# Tuning a minibinder against a kinase domain

The target is a protein kinase domain-containing protein from Strongyloidea.

Target sequence: MKLPIKWLAPETITTFTFSLKTDVFSFGVMVYEIFADGAEPWDGQTNAEVKVAVTEGKCLTFPKCTPEKLRKFFIQRVFAKNPALRATMAEVRLHSA

Starting binder: SKELRKKYKKLKKEAIKKHGQFFIDLALGRIDSEEEKDKEFDEYLKDFYELKRLRFEIAAQEQ

Predicted complex (target, then binder):
């Protein structure tokens, strides 16, 4: 099955895992797209390059216009490589409050 | 398919337009109503899941 690699959590790429935690990661990718004014995540990179970057723990870089509190939360808690350390959707909702 | 990508690009553009100000206002503490925050967050989740569904469908149809 072909998958939309640039929106996937690292554990989906490596072990084909789908969970509420992988939704949190993909949610963060969409928030990146909002602040990047619709730019494709990892623009200019192939799916193979993105697989390596994401599984090595590299994160999307939010545009500089992104509010600092939001950027720090997403980098630290939404894009965490380890799903056990990654925020739940409930935590994302609460931090947005 | 070209039609599916066209639909995806349209919905993504609409979602960015609809939700962009919400995330800015939220991060800056400009939204006082918890009910409004929850409502806007739920609408974002709805659009998120629709766009997710389309991304998977497009990937399945393309090399």
């Amino acid at each position: 099955m072909k998958l939309p690699i640039k929106w996937l959590a690292p554990e989906t790429i490596t072990t084909f895992t789908f969970s509420l935690k992988t939704d949190v990661f993909s949610f963060g990718v969409m928030v990146y797209e909002i602040f990047a004014d619709g730019a494709e995540p990892w623009d200019g990179q192939t799916n193979a390059e993105v697989k390596v970057a994401v599984t090595e723990g590299k994160c999307l870089t939010f545009p500089k216009c992104t509010p600092e509190k939001l950027r720090k939360f997403f980098i630290q808690r939404v894009f965490a490589k380890n799903p056990a350390l990654r925020a739940t959707m409930a935590e994302v909702r609460l931090h947005s409050a | 398919s070209k039609e599916l990508r066209k639909k995806y690009k349209k919905l993504k553009k609409e979602a960015i337009k609809k939700h962009g100000q919400f995330f800015i206002d939220l991060a800056l503490g400009r939204i006082d109503s918890e009910e409004e925050k929850d409502k806007e967050f739920d609408e974002y989740l709805k659009d998120f899941y629709e766009l997710k569904r389309l991304r998977f469908e497009i990937a399945a149809q393309e090399q």

All structures and binding outcomes here are computer predictions, not measurements.

## 1. H19Y and K52E

Binder His19, in the first helix, grazes target Ile34, while Lys52, in the second, forms a salt bridge with target Asp23. Predicted affinity is about the same, so the parent sequence stays. Tyr19 remains peripheral, and Glu52 puts a like charge beside Asp23, suggesting that the bridge contributes little.

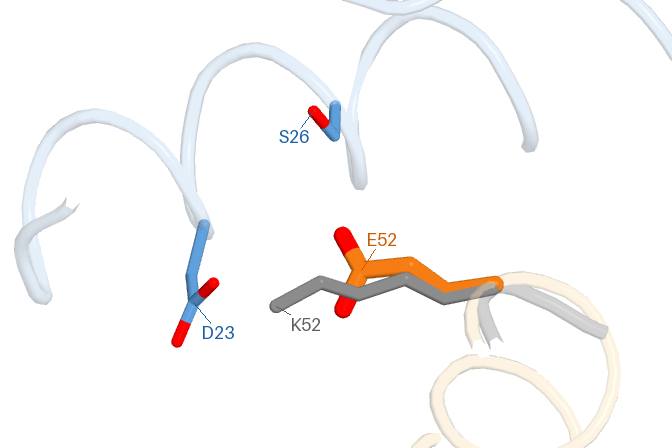
K52E near target Asp23 and Ser26, with the old side chain gray, the new one orange and target residues blue. The close-ups each come from a single predicted structure, whose polar contacts are dashed; a bond that most other predictions lack is treated as absent in the text.

## 2. A15M and F23W

In the binder's first helix, Ala15 brushes target Met30, and Phe23 lies against target Phe27, Val31, Ile34, Phe35 and Leu70. The pair leaves predicted affinity essentially unchanged. Met15 reaches target Met30 and Ile34, and Trp23 covers the same hydrophobic patch, with no apparent benefit from the added bulk.

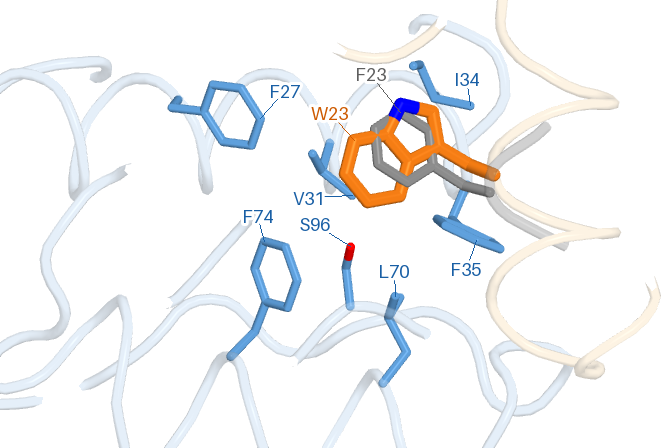
F23W among target Phe27, Val31, Ile34, Phe35 and Leu70.

## 3. F48L

Binder Phe48, in the second helix, spans target Asp23, Ser26, Phe27 and Met30. With leucine, predicted affinity is far lower. Only the Phe27 and Met30 contacts survive, probably because a branched side chain cannot cover the surface that a flat ring does.

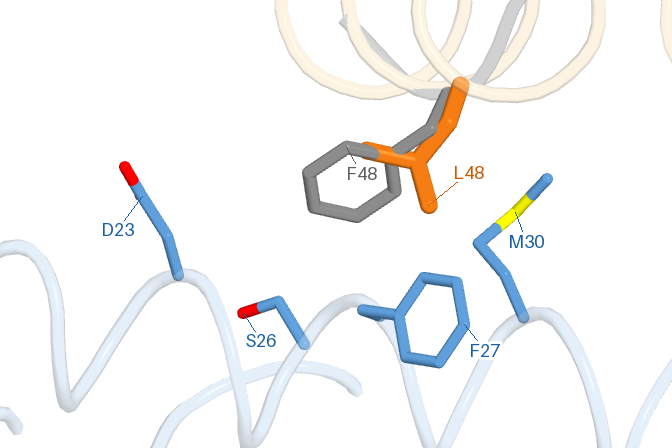
F48L facing target Asp23, Ser26, Phe27 and Met30.

## 4. K37F

Lys37, in the binder's second helix, skims target Ser96 and Ala97. Predicted affinity comes out lower. The new ring rests on both residues and target Arg93, while binder Phe48 loses contact with target Asp23. These shifts do not clearly explain the decline.

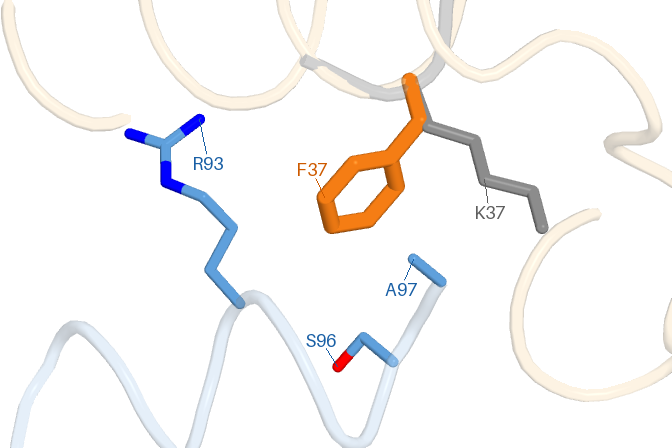
K37F beside target Arg93, Ser96 and Ala97.

## 5. K12W and E62A

Binder Lys12, in the first helix, forms a salt bridge with target Glu33 and a hydrogen bond to the target's Gly38 backbone. Binder Glu62 just reaches target Lys2. Together the mutations give lower predicted affinity. Trp12 hydrogen-bonds to Glu33 but loses both original polar links, and the Ala62 backbone bonds to Lys2. The bulky indole may fit poorly, although neither mutation is tested alone.

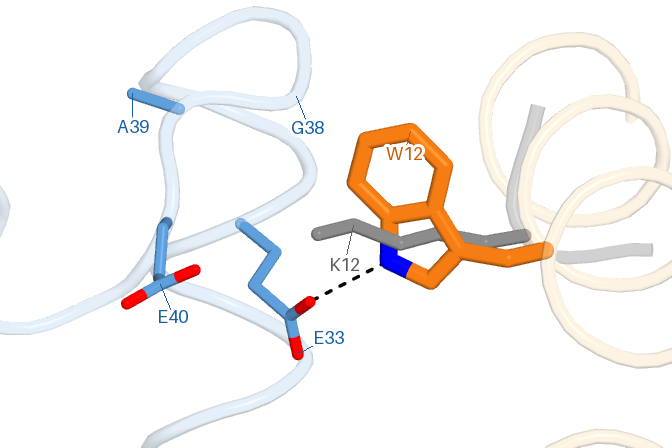
K12W near target Glu33 and Gly38.

## 6. L26H and F48M

Binder Leu26, in the first helix, touches target Ser96, and Phe48 lies along the target helix from Asp23 to Met30. The result is lower predicted affinity. His26 retains Ser96, but Met48, like leucine, loses Asp23 and Ser26, making the missing ring a likely contributor.

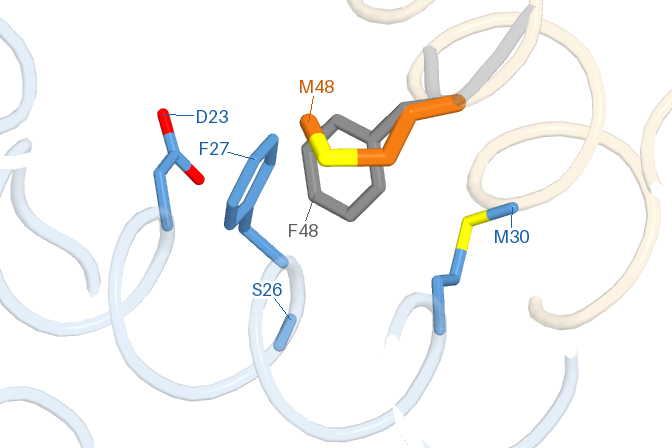
F48M opposite target Asp23, Ser26, Phe27 and Met30.

## 7. Y44L

Tyr44, in the binder's second helix, contacts target Phe27, Met30, Val31 and Ile34 and hydrogen-bonds to the Val31 backbone. Predicted affinity is higher, and Y44L enters the parent sequence. Leu44 touches only Phe27 and Met30, while binder Ile16 gains target Asp37. Despite its smaller footprint, leucine may let the helices settle better, or avoid burying a hydroxyl on a greasy surface.

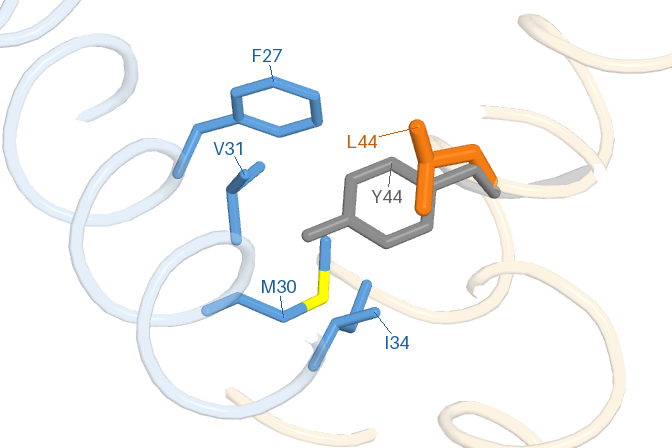
Y44L against target Phe27, Met30, Val31 and Ile34.

## 8. R55K

Late in the second helix, binder Arg55 leans on target Pro4 and Trp7. Lysine lowers predicted affinity. It keeps both partners and the charge, so arginine's broad, flat guanidinium group may be a better match for these rings.

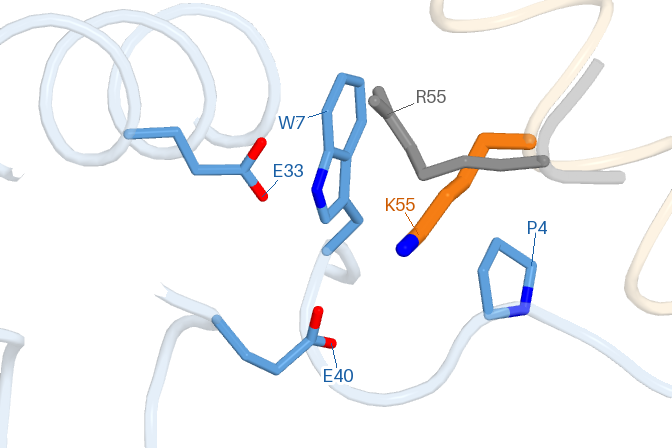
R55K with target Pro4, Trp7, Glu33 and Glu40.

## 9. K12H and L45E

Binder Lys12 engages target Glu33 and Gly38, and Leu45, in the second helix, meets target Phe27 and Met89. Predicted affinity hardly moves. His12 trades the Glu33 salt bridge for a hydrogen bond. Glu45 gives up Phe27 but forms a bridge to target Arg93, so gains and losses may cancel.

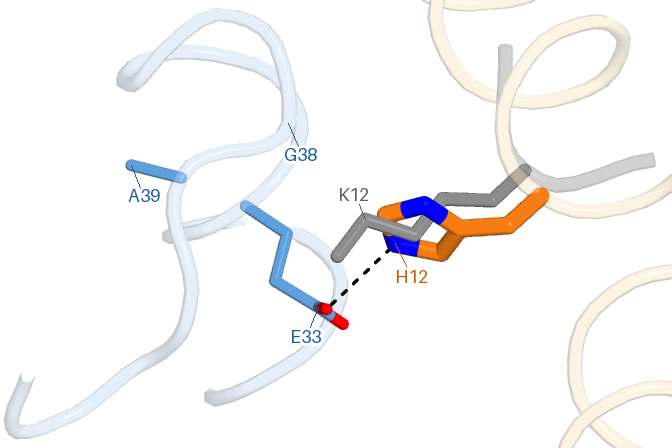
K12H beside target Glu33, Gly38 and Ala39.

## 10. I16M and F48L

Binder Ile16, in the first helix, touches target Ile34 and Asp37, while Phe48 covers target Asp23, Ser26, Phe27 and Met30. This variant has far lower predicted affinity. Met16 keeps its partners, whereas Leu48 again loses Asp23 and Ser26. Given trial 3, F48L is the probable cause.

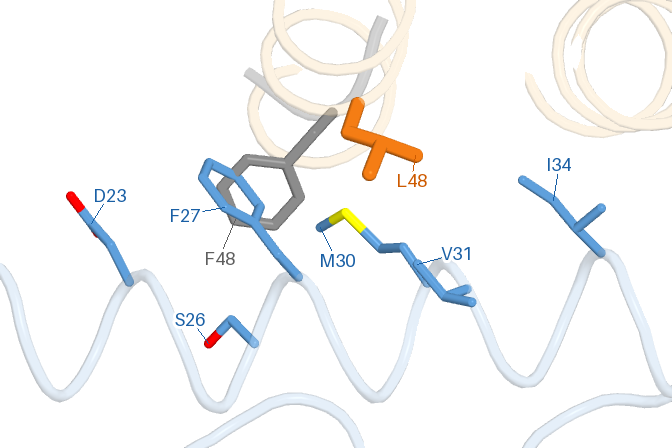
F48L along target Asp23, Ser26, Phe27 and Met30.

## 11. Q63N

The binder's terminal Gln63 makes glancing contact with target Lys2. No real change in predicted affinity follows. Asn63 is just as loosely engaged, so the shortening probably has little to disturb.

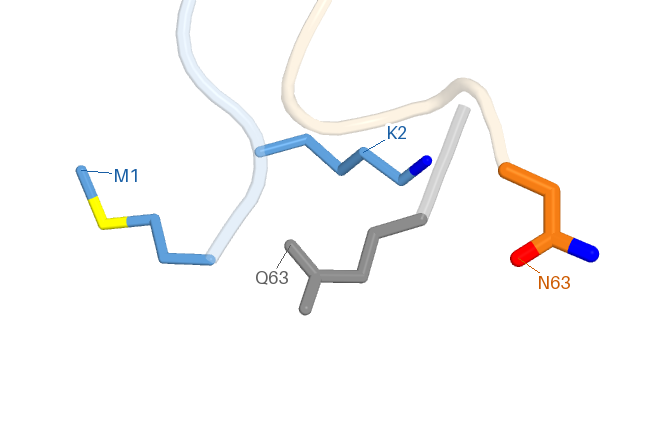
Q63N near target Met1 and Lys2.

## 12. D38N

Binder Asp38, in the second helix, holds target Arg93 through a salt bridge and a backbone hydrogen bond. Predicted affinity stays level. Asn38 keeps the backbone bond and replaces the bridge with a hydrogen bond, suggesting that a neutral polar group suffices.

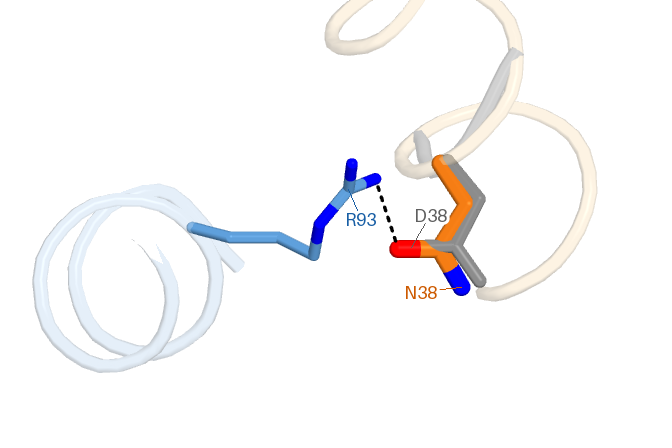
D38N next to target Arg93.

## 13. L44Y and K52H

Binder Leu44 sits on target Phe27 and Met30, and Lys52 pairs with target Asp23. Relative to the parent sequence, predicted affinity is lower. Tyr44 regains its original contacts, while His52 loses the salt bridge. Trial 7 points to the returning tyrosine as the likely liability.

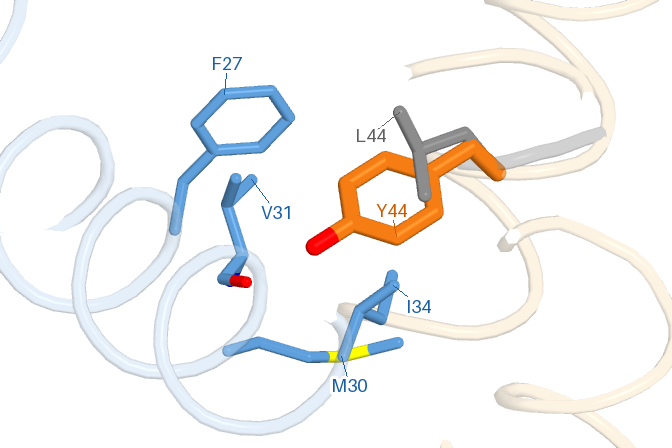
L44Y facing target Phe27, Met30, Val31 and Ile34.

## 14. I16V and F48H

Binder Ile16 meets target Ile34 and Asp37, and Phe48 stretches across target Asp23, Ser26, Phe27 and Met30. Predicted affinity is comparable, and the parent sequence stands. Val16 preserves its contacts, while His48 hydrogen-bonds to Asp23 and still covers the rest of its site. Set beside leucine and methionine, histidine suggests that ring shape matters more here than hydrophobicity.

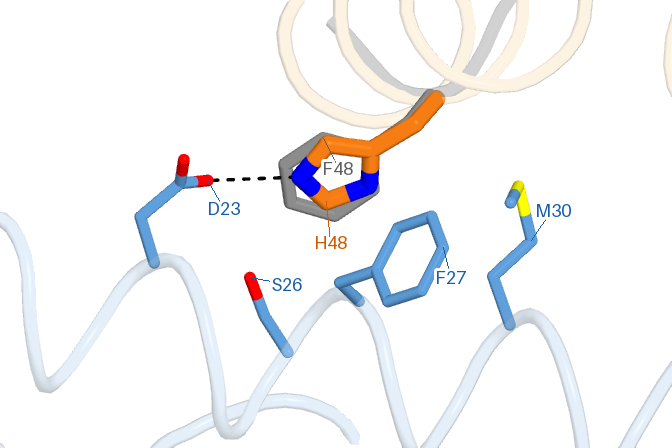
F48H with target Asp23, Ser26, Phe27 and Met30.

## 15. F41L

Phe41, in the binder's second helix, nestles among target Phe27, Met89, Val92 and Arg93. The mutation yields lower predicted affinity. Leu41 touches only Arg93 and target Ser96, apparently too short to reach the hydrophobic residues.

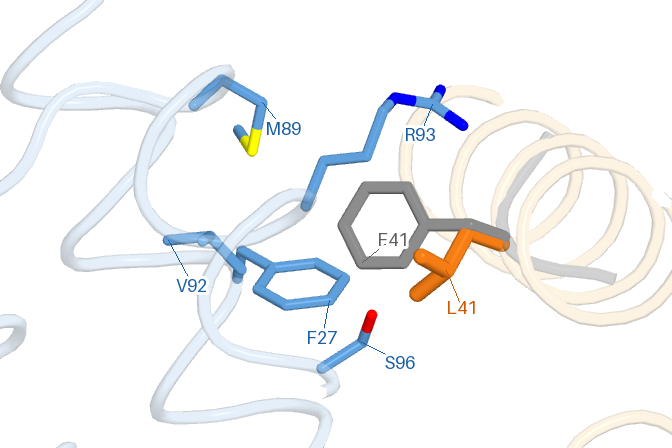
F41L amid target Phe27, Met89, Val92, Arg93 and Ser96.

## 16. K37F and K52H

Binder Lys37 now rests on target Ala97, and Lys52 bridges to target Asp23. Predicted affinity is higher, so both mutations join the parent sequence. Phe37 lies against target Ser96 and Ala97, His52 only brushes target Asp23 and Ser26, and binder Ile16 and His19 gain contacts around target Ile34.

K37F alone lowered predicted affinity when the binder had Tyr44. Leu44 may position the ring more favorably, or His52 may contribute, but these trials cannot separate the two.

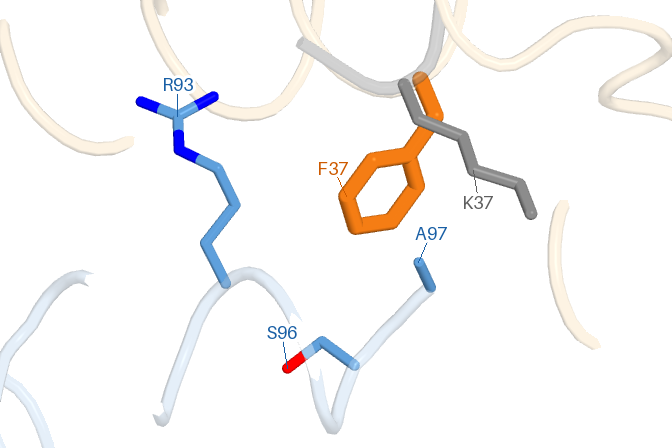
K37F alongside target Arg93, Ser96 and Ala97.

## The resulting design

The best design carries K37F, Y44L and K52H. Its predicted affinity is far higher than the starting binder's, and its interface is modelled with confidence.

Final binder: SKELRKKYKKLKKEAIKKHGQFFIDLALGRIDSEEEFDKEFDELLKDFYELHRLRFEIAAQEQ

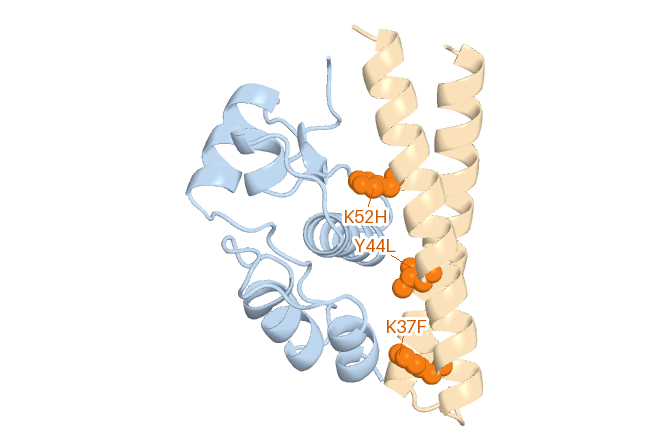
The final complex, with the target pale blue, the binder pale orange and side chains that differ from the start as orange spheres.

## What this target wants

The predictions favor flat side chains along the binder's second helix: phenylalanine at 41 for the hydrophobic site by target Phe27 and Val92, phenylalanine or histidine at 48 to span target Asp23 to Met30, and arginine at 55 against target Pro4 and Trp7. Binder position 44 instead does better with compact leucine, and Phe37 is favored so far only alongside Leu44 and His52.

In the binder's first helix, either phenylalanine or tryptophan at 23 appears to suit the patch around target Ile34 and Phe35, and either lysine or histidine at 12 can serve target Glu33. The salt bridges from binder positions 38 and 52 look replaceable.

The predictions argue against leucine at binder positions 41 or 48, tyrosine at 44 and lysine at 55. Methionine at 48 and tryptophan at 12 are also suspect, although each was tried only with another mutation.